A binder at this site on the DUF3006 domain-containing protein from Clostridia had to cover a nonpolar helical surface while accommodating the arginines, acidic side chains and exposed backbone around it. The binder was a nanobody, and both chains are numbered sequentially. All structures and effects described here were computed by a predictive model rather than measured.

Target sequence: MPIIDRFEGDIAIWEGGSAPRTQLPMAAREGDVLALDEDGQYYIDLEATQARRQEMASRLHSLFQRTAKN

Starting nanobody: QVKLEESGGGLVQAGGSLRLSCAASGRISSIFFVGWFRQTPGKERELVAAIIWEDGTTHYADSVKGRFTISRDNAKSTVYLQMNSLKPEDTAVYYCAALSAVTGRLYWGPGTQVTVSS

The two are predicted to dock like this:
């Protein structure tokens, strides 16, 4: 799953890949999940992006719950 | 990958203060939060303070609220834990950890001992 890790100049980088910003939606940001349409063009998978952010927030809450009481 | 290095641990009297530092270096990928965990022998690591990297929002375990403060130095990729009004129960190995938003893994420092004597 291409998750934008960082930008180095005009190049977006993720695990196992990269693409120029010109090949990405203008709104693309670090942490966005990219997908390819039928024409091979990148778009931001908004549902996957939101689900991942919720998963990370849930991870943080769970970590505090494990330490709430001994 | 990201590399974390803690410093500032040591021996301190009950009621005293100590400041831990966590310096991040190496490949800094998308970090969701940086946190301080602590561990006593025979128990699991507990998260005591966390700072969300994107917006600086802080979170604390009830056991340390009002006594511990997590902060970051935006210029140096360094996270601090100010520990005030220390109690013997705070004695533990303190670990800095970062959660990667990309891999979903926690990356740990080697830990620093904090000992609070009565």
């Amino acid at each position: 799953m291409p998750i934008i890790d960082r930008f180095e100049g005009d190049i977006a980088i993720w695990e196992g890949g990269s693409a120029p910003r010109t090949q990405l939606p203008m709104a693309a940001r670090e942490g966005d999940v990219l997908a390819l349409d039928e024409d091979g063009q990148y778009y931001i998978d908004l549902e996957a992006t939101q689900a991942r952010r919720q998963e990370m927030a849930s991870r943080l809450h769970s970590l505090f719950q494990r330490t709430a009481k001994n | 990958q990201v590399k974390l290095e803690e410093s500032g641990g040591g021996l301190v009297q009950a009621g005293g203060s100590l400041r831990l530092s966590c310096a991040a270096s190496g490949r800094i990928s998308s970090i969701f939060f940086v946190g301080w965990f602590r561990q006593t022998p025979g128990k699991e690591r507990e998260l005591v303070a966390a700072i969300i990297w994107e917006d600086g929002t802080t979170h604390y375990a009830d056991s340390v609220k009002g006594r511990f403060t997590i902060s970051r130095d935006n210029a140096k990729s360094t996270v601090y834990l100010q520990m005030n009004s220390l109690k013997p129960e705070d004695t533990a190995v303190y670990y800095c950890a970062a959660l990667s938003a990309v891999t979903g893994r926690l990356y740990w420092g080697p830990g620093t001992q904090v000992t609070v004597s009565s």

Initially, binder Phe32 and Phe33 in CDR1 covered target Met56, Ala57, Leu60 and Leu63, while the framework and CDR2 surrounded target Phe64. The CDR3 backbone hydrogen-bonded to target Arg52 and Arg59, and binder Glu54 formed a salt bridge with target Arg53.

The first variant combined Arg27→Gln and Ser30→Tyr in CDR1 with Ala50→Met in CDR2, and predicted affinity fell. The original residues had met target Arg6, the Asp5 backbone, and Leu60 and Phe64, respectively. The variant could not be placed reliably, and no single mutation could be blamed.

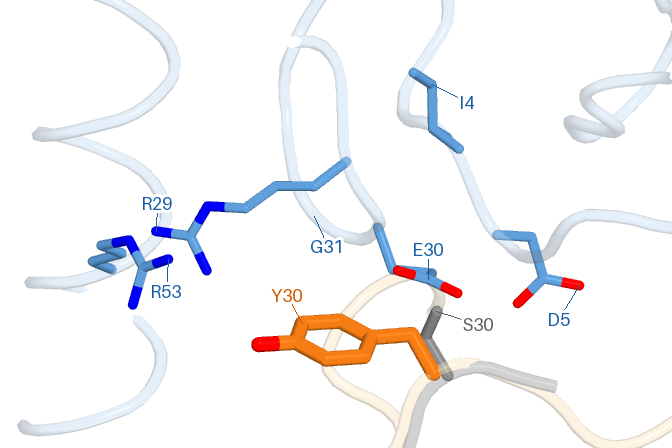
Ser30→Tyr is shown with the old side chain gray, the new one orange, and target residues, including Asp5 and Glu30, blue. Dashes in these pictures mark polar contacts in a single prediction; a bond that most other predictions lack is treated as absent in the text.

Phe33→Leu, together with Ser100→Thr and Thr103→Val in CDR3, also gave a predicted loss. Binder Phe33 had rested against target Leu60 and Leu63, whereas the CDR3 residues only grazed target Met56 and Arg52. The new contacts were too uncertain to interpret.

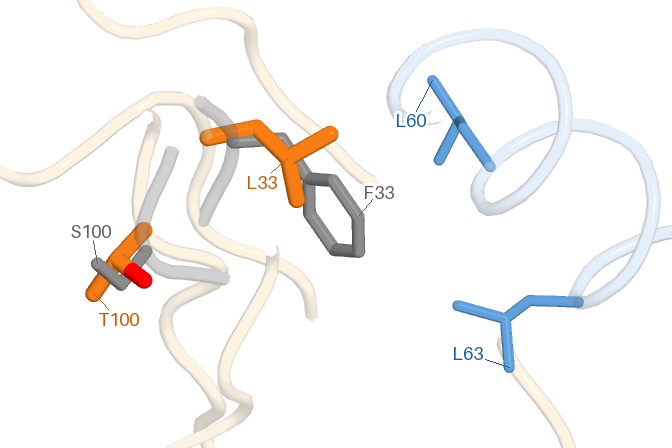
Phe33→Leu and Ser100→Thr are overlaid on the earlier pose, with target Leu60 and Leu63.

Ile52→Arg in CDR2 left predicted affinity about the same. Either side chain only brushed target Leu60, suggesting a peripheral position with room for a charge. The mutation was not kept.

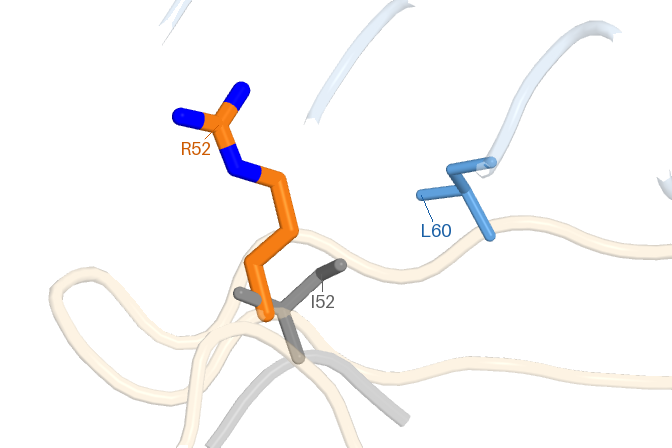
Ile52→Arg is shown beside target Leu60.

With Phe33→Leu alone, predicted affinity fell. No dependable pose emerged, but the loss suggested that being nonpolar was insufficient, and that the flat phenyl ring fitted target Leu60 and Leu63 better than a smaller, branched group.

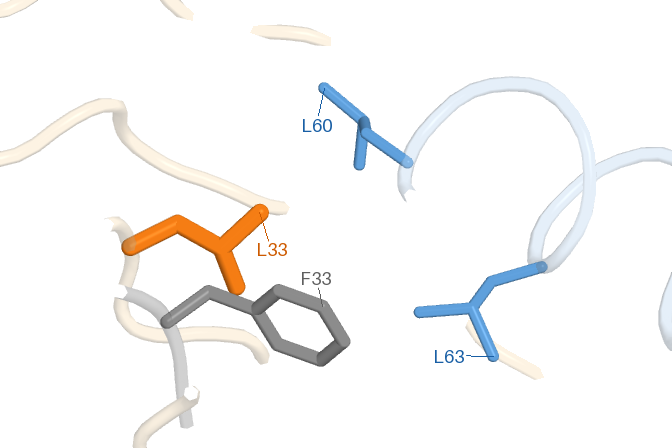
Phe33→Leu is shown with target Leu60 and Leu63.

Leu99→Phe in CDR3 made little difference to predicted affinity. The ring kept leucine's contact with target Met56 and also reached Arg59. Binder Glu54 gained a salt bridge to target Arg29, but binder His59 left target Leu60, perhaps offsetting these additions. The starting nanobody remained the best design so far.

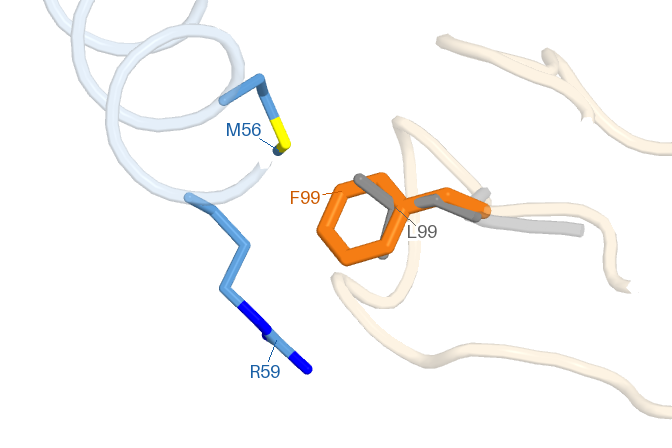
Leu99→Phe is shown with target Met56 and Arg59.

Combining Ser29→Ala, Ser30→Thr and Ile52→Arg produced a predicted gain. Binder Ser29 had skimmed target Asp5, and Ser30 had hydrogen-bonded to its backbone; both replacements lay against target Glu30 instead. The new arginine settled onto target Leu60, and binder Phe32 reached target Arg53. The arginine's earlier neutrality pointed toward CDR1, although the mutations may have cooperated. All three were carried forward.

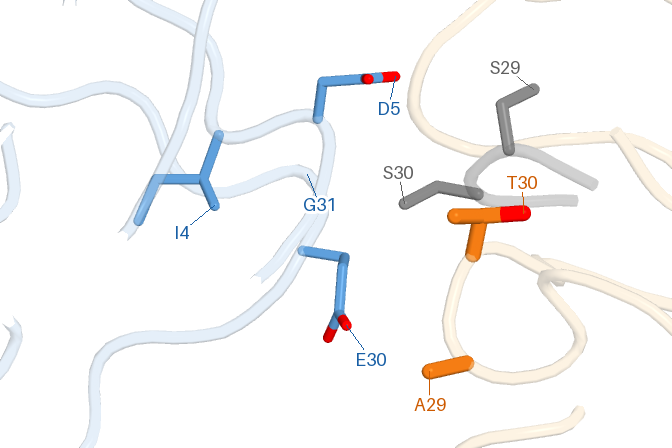
Ser29→Ala and Ser30→Thr are shown near target Asp5 and Glu30.

Predicted affinity rose again with Ala101→Thr in CDR3, which was retained. The backbone hydrogen bond to target Arg52 persisted, while alanine's packing against target Met56 disappeared, so the contacts did not explain the gain.

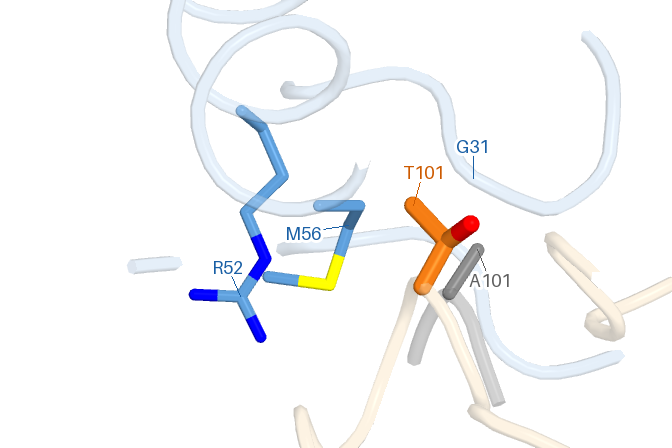
Ala101→Thr is shown with target Gly31, Arg52 and Met56.

Leu99→Ile brought a large predicted loss. In the best design so far, this leucine lay against target Met56 and Arg59; the variant had no trustworthy pose. Since phenylalanine had been tolerated earlier, isoleucine's branching next to the backbone was a likelier cause than size.

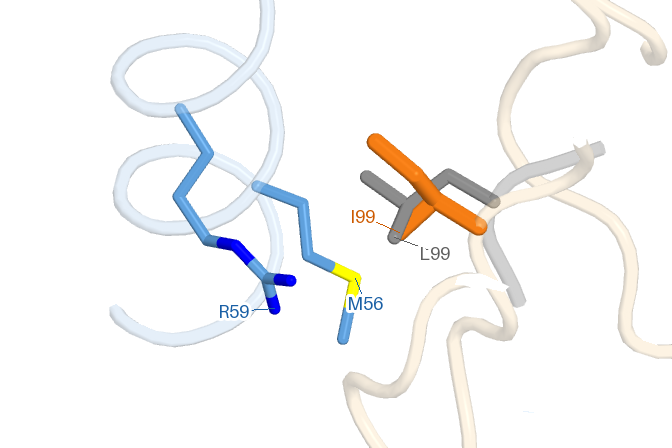
Leu99→Ile is shown with target Met56 and Arg59.

Ala29→Gly raised predicted affinity and joined the best design so far. Glycine gave up alanine's packing on target Glu30 and only grazed Asp5, but neighboring binder Thr30 now hydrogen-bonded to the backbone of target Ile4 and engaged Asp5 through its own backbone. Binder Arg27 lost its salt bridge to target Asp5 and its packing on Arg6. Glycine's conformational freedom plausibly let the loop align with the target's main chain.

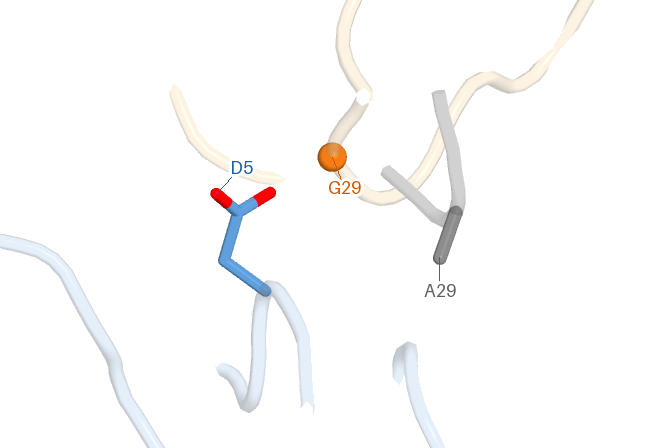
Ala29→Gly is shown near target Asp5, with the old binder overlaid on the new pose.

A predicted loss followed Leu106→Ile in CDR3. Both isomers made only glancing contact with target Arg59 and Leu63, but binder Leu99 no longer packed against target Arg59, suggesting an indirect effect through loop shape.

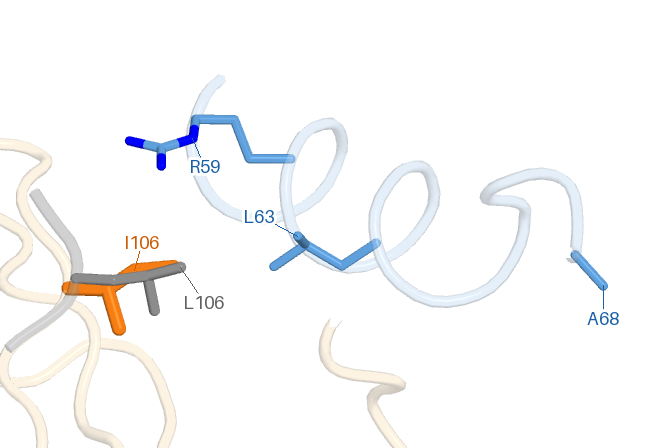
Leu106→Ile is shown with target Arg59, Leu63 and Ala68.

With Thr103→Ala, predicted affinity fell sharply. Threonine had lightly touched target Glu15 and Arg52, and alanine reached only the latter. In CDR1, Thr30 lost its new hydrogen bonds while Arg27 returned to target Asp5 and Arg6. Binder Thr103 may therefore have helped position the loops.

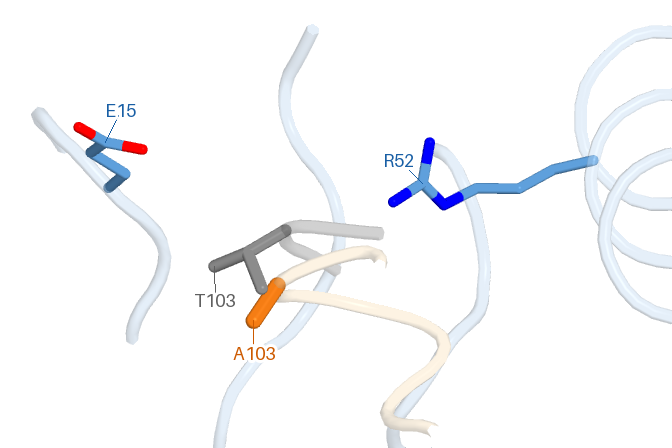
Thr103→Ala is shown with target Glu15 and Arg52.

Ser100→Thr on its own caused a large predicted loss. Contact with target Met56 stayed marginal, yet binder Thr30 again lost hydrogen bonds to target Ile4 and Asp5. The added methyl group may have distorted CDR3 enough to shift the binder.

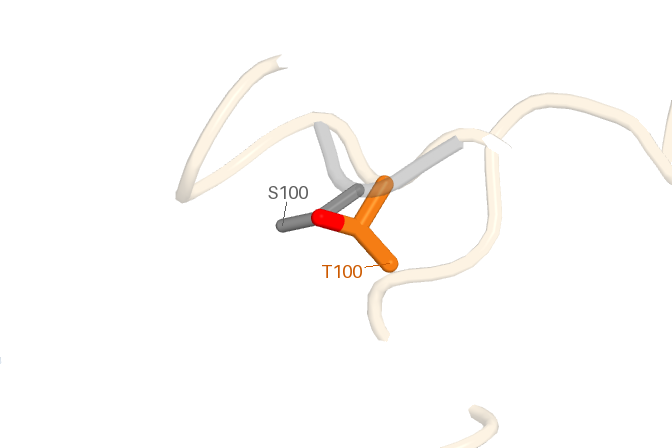
Ser100→Thr is shown with no target residue close enough to draw.

Predicted affinity also fell steeply after Gly104→Ser. The backbone still hydrogen-bonded to target Arg59, and binder Phe32 and Thr101 gained packing, but Thr30 lost the same bonds. This part of CDR3 perhaps required a geometry most accessible to glycine.

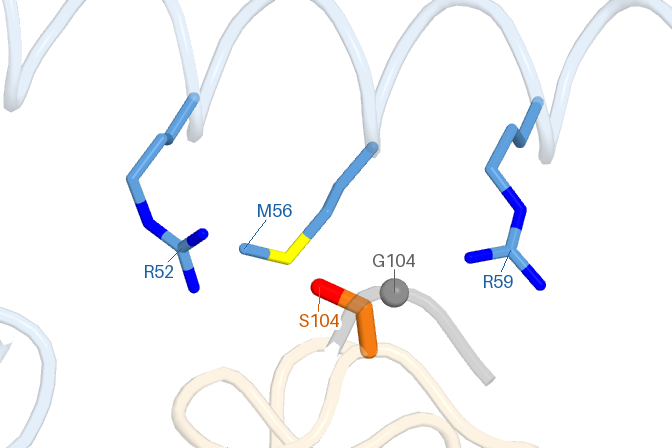
Gly104→Ser is shown with target Arg52, Met56 and Arg59.

A variant carrying Arg27→Tyr, Gly29→His and Val102→Tyr showed a large predicted loss. Binder Tyr27 removed a positive charge near target Arg6 and lay against Asp5, while binder His29 reached target Glu30. Binder Tyr102 kept valine's contacts with target Ile3 and Arg52 but exchanged Asp5 for Glu15. These contacts apparently could not replace the hydrogen bonds that binder Thr30 lost, though the individual effects were inseparable.

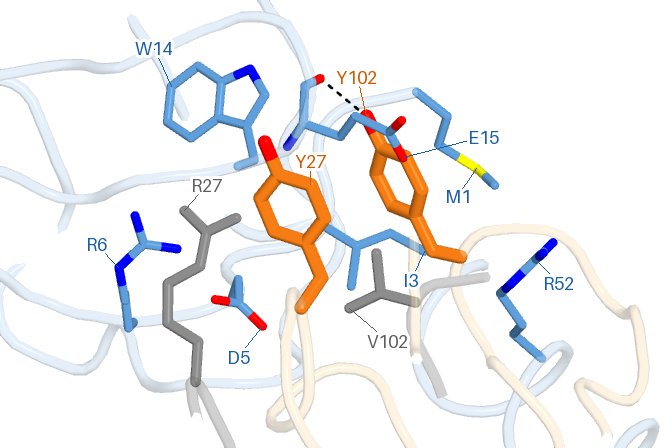
Val102→Tyr and Arg27→Tyr are shown with target residues including Ile3, Asp5, Arg6 and Glu15.

Phe33→Tyr lowered predicted affinity. The ring stayed on target Leu60 but traded Leu63 for Ala57, and binder Thr30 lost hydrogen bonds to the target backbone. A hydroxyl is costly to bury among leucines, which may have displaced the ring.

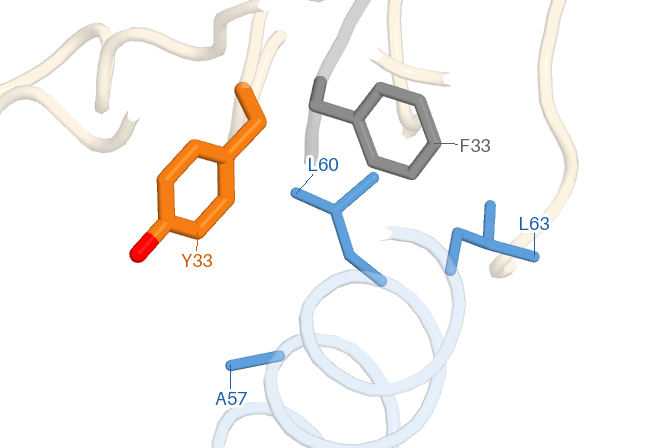
Phe33→Tyr is shown with target Ala57, Leu60 and Leu63.

Together, the binder mutations Arg27→Gln, Arg52→Gln and Gly104→Ser gave a large predicted loss. Gln27 packed against target Arg6 without the former charge repulsion, Gln52 made fuller contact with target Leu60, and Ser104 kept the bond to target Arg59. Binder Thr30 nevertheless lost hydrogen bonds, as it had with Gly104→Ser alone, so that mutation may have been sufficient.

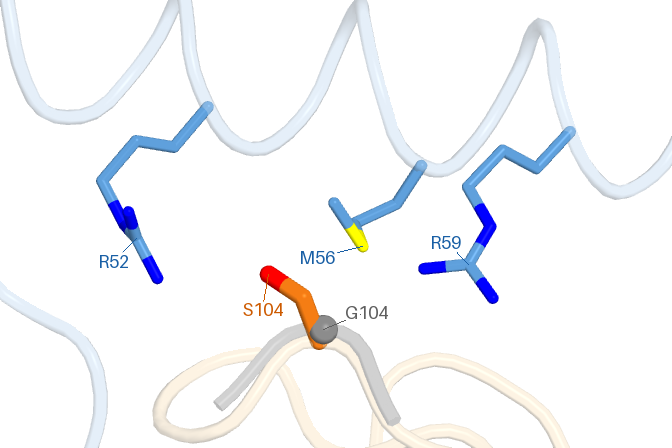
Gly104→Ser in the combined variant is shown with target Arg52, Met56 and Arg59.

Phe33→Trp made predicted affinity fall sharply. The indole retained contact with target Leu60 and Leu63 and added a hydrogen bond to the Met56 backbone, but binder Thr30 lost bonds to target Ile4 and Asp5. The larger ring probably pushed CDR1 out of alignment.

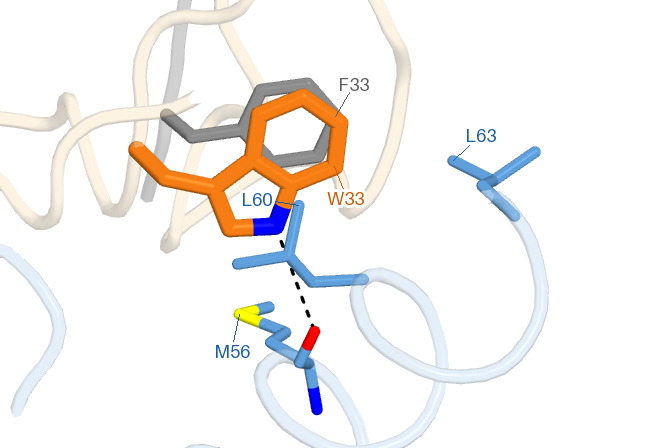
Phe33→Trp is shown with target Met56, Leu60 and Leu63.

A large predicted loss accompanied Phe32→Leu. Phenylalanine had covered target Met56 and Ala57. Leucine may have offered too little surface, although the variant could not be positioned with enough certainty to tell.

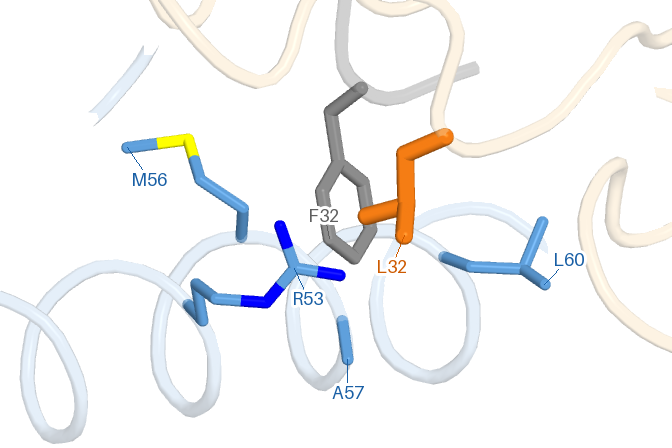
Phe32→Leu is shown with target Arg53, Met56, Ala57 and Leu60.

The best design overall carried Ser29→Gly, Ser30→Thr, Ile52→Arg and Ala101→Thr. Its predicted affinity was far above that of the starting nanobody, and its interface was modelled with moderate confidence.

Final sequence: QVKLEESGGGLVQAGGSLRLSCAASGRIGTIFFVGWFRQTPGKERELVAAIRWEDGTTHYADSVKGRFTISRDNAKSTVYLQMNSLKPEDTAVYYCAALSTVTGRLYWGPGTQVTVSS

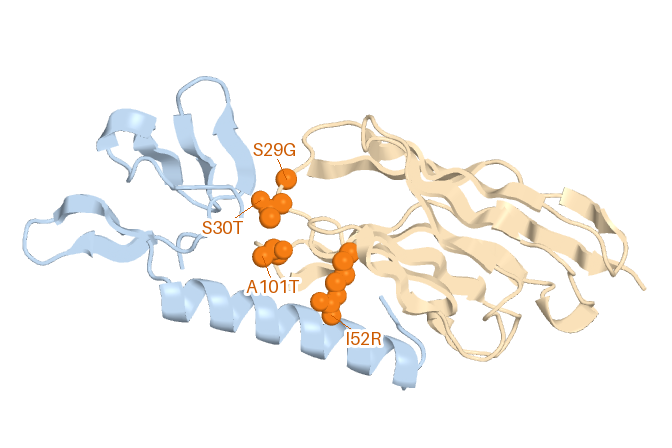
The final complex is shown with the target pale blue, the binder pale orange and the side chains that differ from the start as orange spheres.

Against the target's nonpolar helical surface, the predictions favored phenylalanine at binder positions 32 and 33, and a hydrophobic residue without branching next to the backbone at 99. Leucine replaced neither phenylalanine successfully, and position 33 also disfavored larger or more polar rings. Binder Leu47, Ala50, His59 and Ala61 enclosed target Phe64, and binder Glu54 paired with target Arg53, although none was tested alone.

At the polar edge, the predictions favored binder Gly29 beside a Thr30 hydrogen-bonded to target Ile4 and Asp5. In CDR3, they favored Thr101 and retention of Ser100, Thr103, Gly104 and Leu106, with the loop backbone meeting target Arg52 and Arg59. The changes to avoid were those that disturbed this arrangement: extra packing or a restored salt bridge from binder Arg27 never rescued predicted affinity once Thr30 lost its pairing with the target backbone.